The target was an ACT domain-containing protein from Sphingomonadaceae.

Target sequence: MSNAVTLRVEAEGSAGLLCRLIGLLAQRDLDIPALEVRSWREGVSEITIMIEGADADAIDIIAARMQRFIGVLTVRKEGL

Starting antibody Fv, with heavy (HC) and light (LC) chains each numbered sequentially: VH: EVQLVESGGGLVQPGGSLRLSCAASGFTSNLYETHWVRQAPGKGLEWVASIVPILDEIYYADSVKGRFTISADTSKNTAYLQMNSLRAEDTAVYYCARKNLVLSSSSSDDYEYWGQGTLVTVSS VL: DIQMTQSPSSLSASVGDRVTITCRASQDIGYYLAWYQQKPGKAPKLLIYSFYRLQSGVPSRFSGSRSGTDFTLTISSLQPEDFATYYCQQDYNPDQPLTFGQGTKVEIK

In silico complex, binder last:
């Protein structure tokens, strides 16, 4: 069974915001096997973050904190 | 089916207290914010308080700080607004609203849900 | 506090008309603006969030746009069920009060 969770984040395009998003994962020493950023029209980026080895509670807290960042429009959890 | 139901409104004298409840049903996630928003008769919408249970974050409007307390019981999927030292200007319909912080990729979930409101009347 | 100023405060329109309501924020709020519809005796209903995204079940005749701190709600062809009061609301900073505009009443005729 896969223990990976994918977060799909729509956010304003900014390297600084991307750094803050990844920083939440780094604070918990989580592995990121895949990361993809696609630019979107109107200054929005779609950021796909695969996260491995985290328990469900940690993922939920991280996703909730991401949604609270200024510049984050939506956070979606994709899995299995 | 997803629902929010407010209860606990009523008639109270100035200086009195009421406790409002916002019971949620049909939700399966604790990834949400709950807001209390009030509307005085014939007036617009005014934000009152917010709680984000999973992050332990609480915010109040200046007009209610020190008098109102928002809380949540996540095991009962219910939020509360304890209103103390009530004043005539607190008379309003009180709505609860719930905003999803994290959406499913295949979700039919709405971004935000509202209850139908509960009337609080503060009058001598 | 961030102040949201709506215009007009009211308007009269016929079924089929294109209706435009504007909302100006007192400071930069990025993309964090929502539009609500409210009918008498009913709770507000979210139409649009993040200035342009439609809530599930909202008809495509509703759209939102942004120019700096000016935001616009457009109803492309007004329907009988669209006669209501419309509010904008900012959600820019979780630590600041959520601020609603004063409302725009859309009336028949």
């Amino acid at each position: 069974m896969s223990n990976a969770v994918t977060l799909r984040v729509e956010a304003e395009g900014s390297a600084g915001l991307l750094c803050r998003l990844i920083g939440l994962l780094a604070q918990r020493d989580l592995d990121i096997p895949a990361l993809e950023v696609r630019s979107w029209r109107e200054g929005v980026s779609e950021i796909t973050i695969m996260i491995e080895g985290a328990d469900a509670d940690a993922i939920d807290i991280i996703a909730a904190r991401m949604q609270r960042f200024i510049g984050v429009l939506t956070v979606r959890k994709e899995g299995l | 089916e997803v629902q929010l139901v407010e209860s606990g409104g009523g008639l109270v004298q100035p200086g009195g207290s009421l406790r409002l409840s916002c019971a949620a049903s049909g939700f399966t996630s604790n990834l949400y914010e709950t807001h209390w928003v009030r509307q005085a008769p014939g007036k617009g919408l005014e934000w009152v308080a917010s709680i984000v249970p999973i992050l332990d974050e609480i915010y109040y409007a200046d007009s209610v700080k020190g008098r109102f307390t928002i809380s949540a019981d996540t095991s009962k999927n219910t939020a509360y607004l304890q209103m103390n030292s009530l004043r005539a200007e607190d008379t309003a319909v009180y709505y609860c609203a719930r905003k999803n912080l994290v959406l499913s990729s295949s979700s039919s979930d709405d971004y935000e849900y509202w209850g139908q409101g509960t009337l609080v009347t503060v009058s001598s | 506090d961030i102040q949201m100023t709506q215009s007009p405060s009211s308007l009269s329109a016929s079924v089929g008309d294109r209706v435009t309501i504007t909302c100006r924020a007192s400071q930069d709020i990025g993309y964090y603006l929502a539009w609500y519809q409210q009918k008498p005796g009913k709770a507000p209903k979210l139409l649009i969030y993040s200035f342009y995204r439609l809530q599930s079940g909202v008809p495509s005749r509703f759209s939102g746009s942004r120019s700096g701190t000016d935001f616009t709600l457009t109803i492309s062809s007004l329907q009988p069920e669209d006669f209501a009061t419309y509010y904008c609301q900012q959600d820019y900073n979780p630590d600041q009060p959520l601020t609603f505009g004063q409302g725009t009443k859309v009336e028949i005729k």

All structures and binding outcomes here are computed predictions, with no affinity measurements behind them.

The first mutant, HC V52→I/HC N100→P/HC S107→D/LC G30→S, came out ahead of the starting design in the prediction. HC V52 had only grazed R68 on the target's helix, whereas the longer isoleucine packed against it. In CDR-L1, the serine added a hydroxyl and hydrogen-bonded to target E12. Positions 100 and 107 in CDR-H3 had no stable target contact before or after. Elsewhere, HC L103 picked up target T74, while a salt bridge from HC E57 to target R65 and some CDR-H3 packing disappeared. The isoleucine and serine were plausible contributors, but neither was tested alone here. This mutant became the template, the design on which further mutations were made.

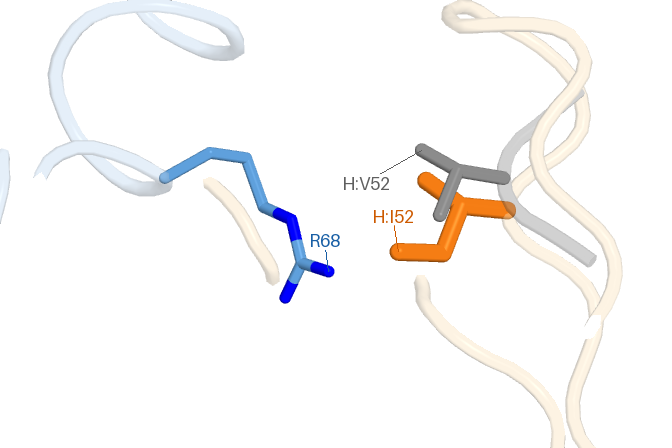
HC V52→I beside target R68, with the old side chain gray, the new one orange and target residues blue. The close-ups each come from a single predicted structure, whose polar contacts are dashed; a bond that most other predictions lack is treated as absent in the text.

Reverting one of those mutations, HC D107→S, left the prediction about level. The aspartate had no lasting contact, and the serine merely brushed target R76. New backbone hydrogen bonds appeared near target K77 and F69 without a net benefit. The aspartate therefore seemed to have contributed little to the earlier gain, though it stayed in the template.

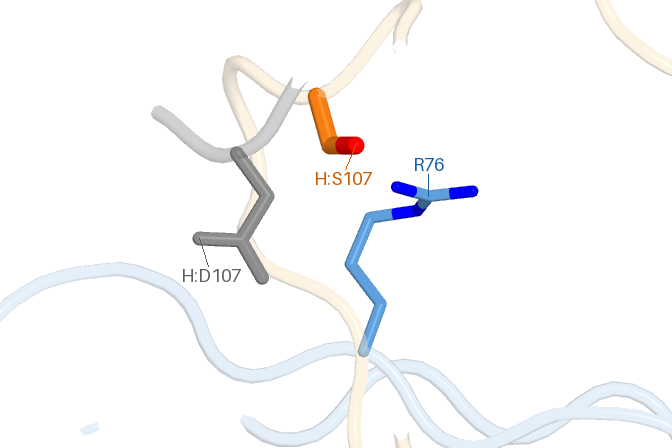
HC D107→S with target R76.

HC E33→L/HC L101→Q/HC L103→G/LC Y31→I fell far behind in the prediction. No reliable binding pose emerged, so only the old contacts could be read. HC E33 had formed a salt bridge with target R68, and HC L101 had lain against A64, Q67 and R68. HC L103 had covered target T74 and R76 while its backbone paired with V75 and K77. LC Y31 had rested on target E12, V44 and L73 and hydrogen-bonded to the E42 backbone. Disturbing so much of the interface at once probably left too little to hold it together, but no single mutation could be blamed.

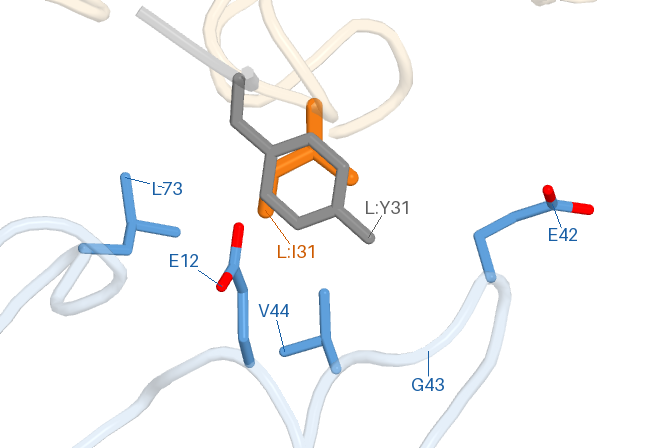
LC Y31→I with target E12, E42, G43, V44 and L73.

With LC Y52→P, the mutant came out ahead in the prediction. The CDR-L2 tyrosine had made no consistent contact, and the proline only skimmed target R41. The more telling changes were nearby: the LC S50 backbone hydrogen-bonded to R41, and LC Y32 packed on target G71 and L73. Proline restricts the backbone, so it may have held the loop in a shape that seated its neighbors better. The mutation joined the template.

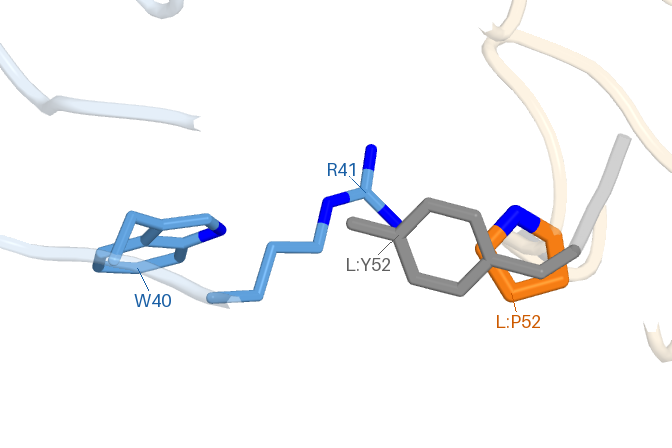
LC Y52→P with target W40 and R41.

The combination HC L31→H/HC L103→M/HC S105→Y/LC S30→K finished far behind the template in the prediction. Some contacts looked attractive, as the histidine added a hydrogen bond to target D60 and the tyrosine made one to R8. However, the tyrosine lacked the serine's backbone bond to target K77, the methionine lost T74, and the lysine only leaned on E12, with neither the old hydrogen bond nor a salt bridge. HC E33 also let go of target R68, and CDR-H3 packing shifted. The new polar contacts apparently could not offset the combined disruption.

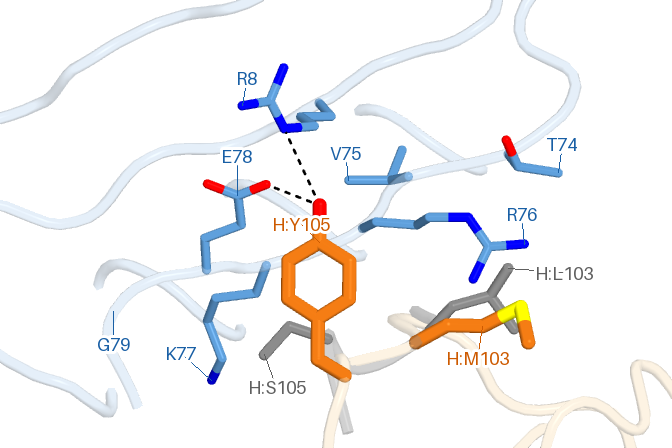
HC L103→M/HC S105→Y with target R8 and the stretch from T74 to G79.

On its own, HC L103→Q came out behind in the prediction. Glutamine preserved the backbone hydrogen bonds to target V75 and K77 but lost the leucine's packing on T74 and R76, and HC L101 slipped off target A64. This suggested that backbone pairing was only part of the position's job. A branched hydrophobic side chain can cover threonine's methyl group and arginine's aliphatic stem, a role that suits a polar amide less well.

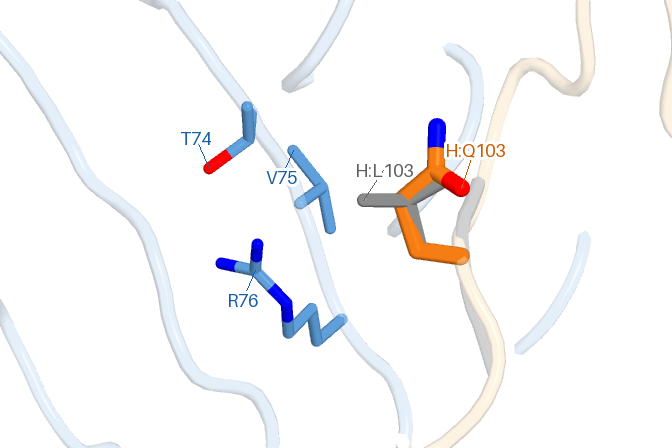
HC L103→Q with target T74, V75 and R76.

HC Y59→F made little difference to the prediction. In the template, this CDR-H2 tyrosine had been only marginally in contact with target R68, and phenylalanine packed against it. A salt bridge from HC D110 to target R76 appeared, while the one from HC E33 to R68 vanished. The hydroxyl seemed dispensable in this setting, and the template kept its tyrosine.

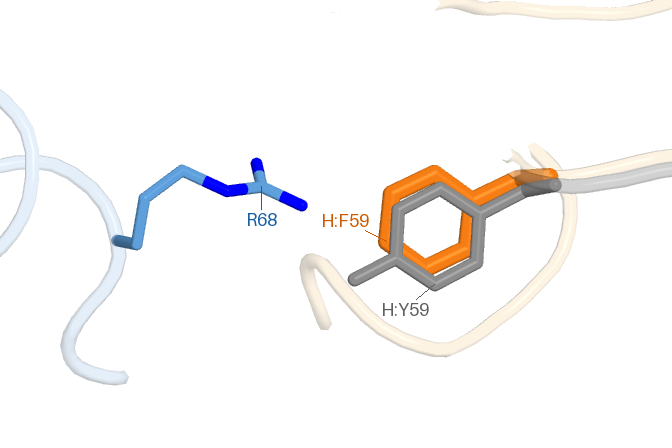
HC Y59→F beside target R68.

For LC Y32→F, the prediction was essentially a tie. Removing the hydroxyl cost the hydrogen bonds to the backbone of target G71 and V72, but the ring packed across G71, V72 and L73. LC Y31 gained contact with target R41, while HC I54 and HC L101 each lost some grip on the helix. The ring's coverage of this loop probably mattered more than its hydrogen bonds. The template was unchanged.

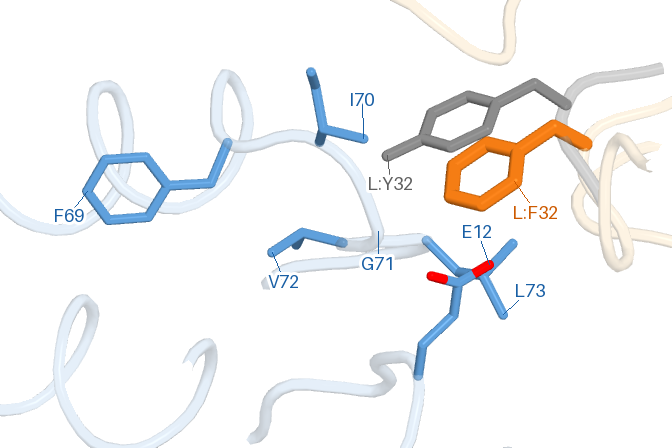
LC Y32→F with target E12 and residues F69 to L73.

The prediction put HC I54→F/HC V102→F/HC L103→Q/LC S50→F behind the template. All the phenylalanines found more target surface: HC F54 added A64, HC F102 added D60, A64 and K77, and LC F50 lay on L73 and T74, giving up the backbone bond to R41. The glutamine kept its backbone pairing and touched target R76, but not T74. Since HC L103→Q had already trailed alone, the rings could not be judged separately, except that their extra packing did not rescue it.

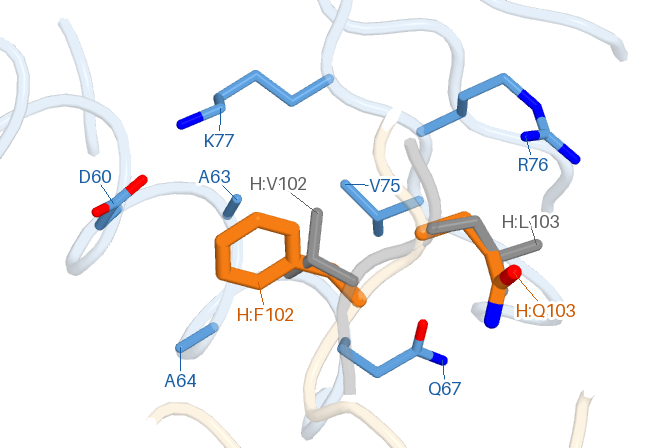
HC V102→F/HC L103→Q with target D60, A63, A64, Q67, V75, R76 and K77.

HC L55→P landed far behind in the prediction. The CDR-H2 leucine had spanned target A64, R65 and R68 on one face of the helix, whereas proline offered only a backbone hydrogen bond to R68. The loop's contacts rearranged, with HC I54 moving from target D60 toward A64 and R65, and HC E33 losing its salt bridge. Here proline replaced a well-engaged side chain, unlike at LC position 52, and probably cost both hydrophobic coverage and a suitable loop shape.

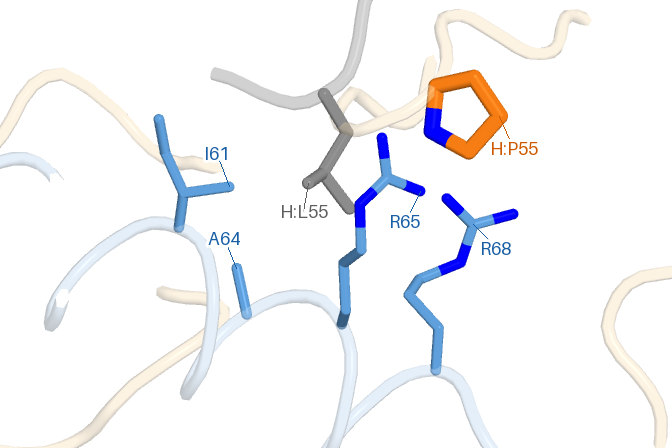
HC L55→P with target I61, A64, R65 and R68.

The single mutation HC I52→Q came out far behind in the prediction. Isoleucine had packed on target R68, but with glutamine the antibody adopted a different pose, in which this residue only glanced off I61 and R65. A polar amide may have been hard to accommodate where a compact nonpolar group had met the arginine. With the whole pose changed, that local explanation remained tentative.

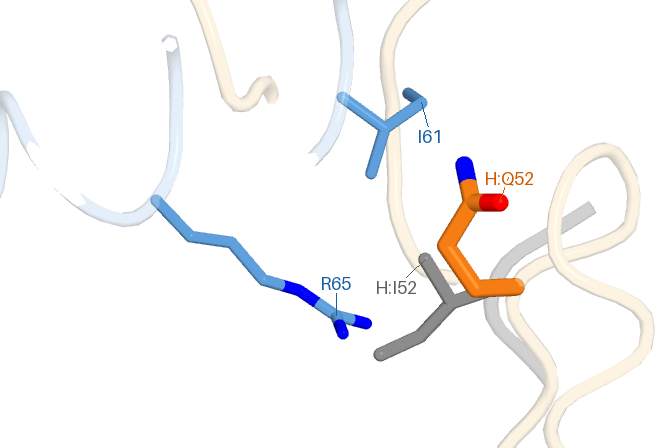
HC I52→Q with target I61 and R65, the old binder overlaid on the new pose.

With HC L31→F, the mutant came out behind in the prediction. The CDR-H1 leucine had rested on target D60, and the ring reached I61 as well. Meanwhile, HC I54 lost target D60 and HC L101 lost Q67. The bulkier residue may have gained its surface by nudging its neighbors off the helix, although those same contacts had gone without penalty in LC Y32→F, so they were not a full explanation.

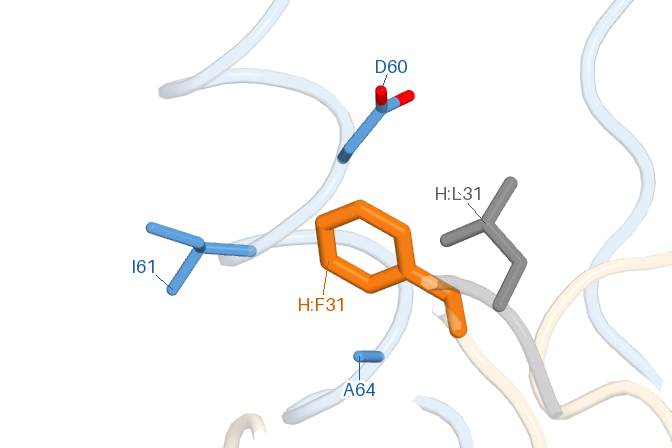
HC L31→F with target D60, I61 and A64.

HC E33→Y moved ahead in the prediction. This CDR-H1 position traded its salt bridge with target R68 for hydrogen bonds to both Q67 and R68. HC Y59 also hydrogen-bonded to R68, and HC D110 formed a salt bridge with target R76. With HC E57 already pairing with R68, another carboxylate may have added little while being costly to shield from water. The tyrosine was carried into the template.

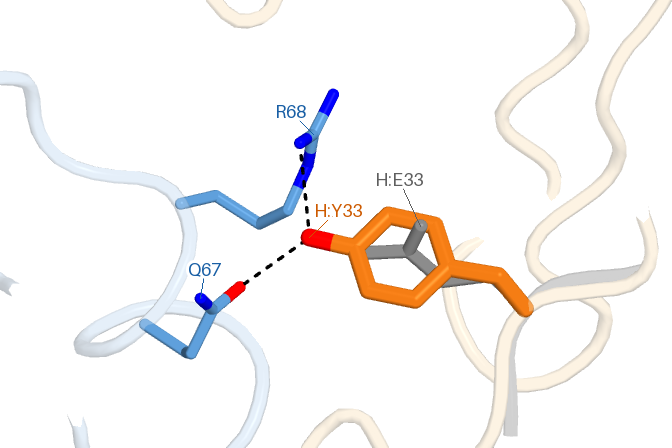
HC E33→Y with target Q67 and R68.

Next, HC Y33→N/HC I52→V/HC D110→N/LC Y31→V came out behind in the prediction. Each mutation shortened or neutralized a contacting residue. HC N33 no longer reached the target, HC V52 hardly met R68, and HC N110 could not keep the salt bridge to R76. LC V31 retained target L73 but lost V44 and the E42 backbone bond. Some added CDR-H3 contacts did not compensate, and the cost could not be divided among the mutations.

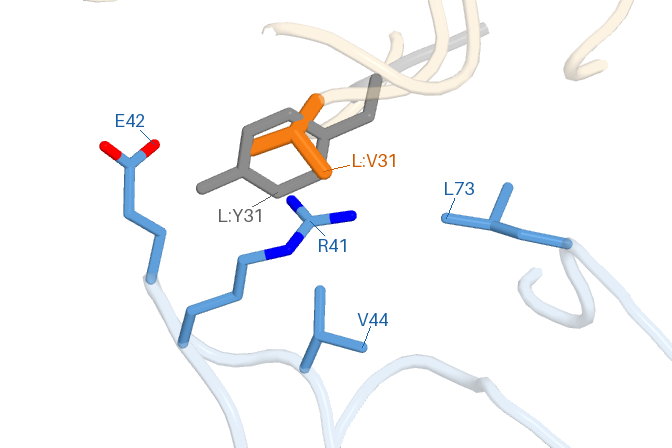
LC Y31→V with target R41, E42, V44 and L73.

HC Y33→V stayed roughly even with the template in the prediction. Valine made no persistent target contact, so the hydrogen bonds to Q67 and R68 were gone. HC Y59 and HC L101 also lost target R68, and LC S50 lost R41, although LC Y31 gained it. The contacts did not explain the tie. It hinted that the benefit of HC E33→Y owed more to removing glutamate than to the tyrosine's own bonds. The template kept the tyrosine.

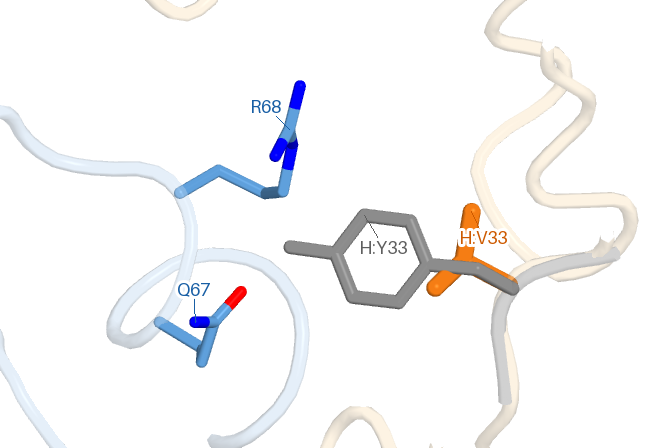
HC Y33→V with target Q67 and R68.

The best design overall carried HC E33→Y/HC V52→I/HC N100→P/HC S107→D/LC G30→S/LC Y52→P. It came out far ahead of the start in the prediction, with a confidently modelled interface.

Final sequence: VH: EVQLVESGGGLVQPGGSLRLSCAASGFTSNLYYTHWVRQAPGKGLEWVASIIPILDEIYYADSVKGRFTISADTSKNTAYLQMNSLRAEDTAVYYCARKPLVLSSSDSDDYEYWGQGTLVTVSS VL: DIQMTQSPSSLSASVGDRVTITCRASQDISYYLAWYQQKPGKAPKLLIYSFPRLQSGVPSRFSGSRSGTDFTLTISSLQPEDFATYYCQQDYNPDQPLTFGQGTKVEIK

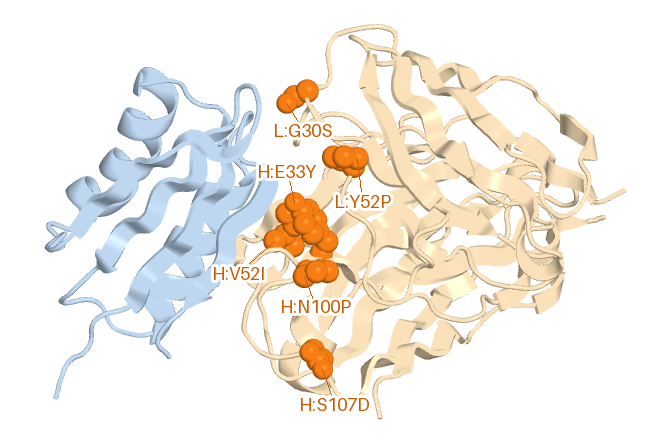
The whole final complex, with the target pale blue, the binder pale orange and side chains that differ from the start as orange spheres.

For this target, the predictions favored aliphatic packing along the helix from D60 to R68, with leucine at HC 31 and 55 and isoleucine at HC 52, supported by HC I54, L101 and V102. Target R68 was the hub, held by that packing and by HC E57, but at HC 33 tyrosine was preferred to glutamate, and valine did about as well as tyrosine. The target's strand from V75 to K77 favored backbone pairing plus a leucine side chain at HC 103.

The light chain covered target I70 to L73, where either tyrosine or phenylalanine served at LC 32, and proline was favored at LC 52 near target R41. LC Y31 on target V44 and L73 and LC S30 at E12 belonged to the best design, though neither was tested alone. The predictions argued against glutamine at HC 52 or 103, proline at HC 55, phenylalanine at HC 31, and replacing several engaged side chains at once.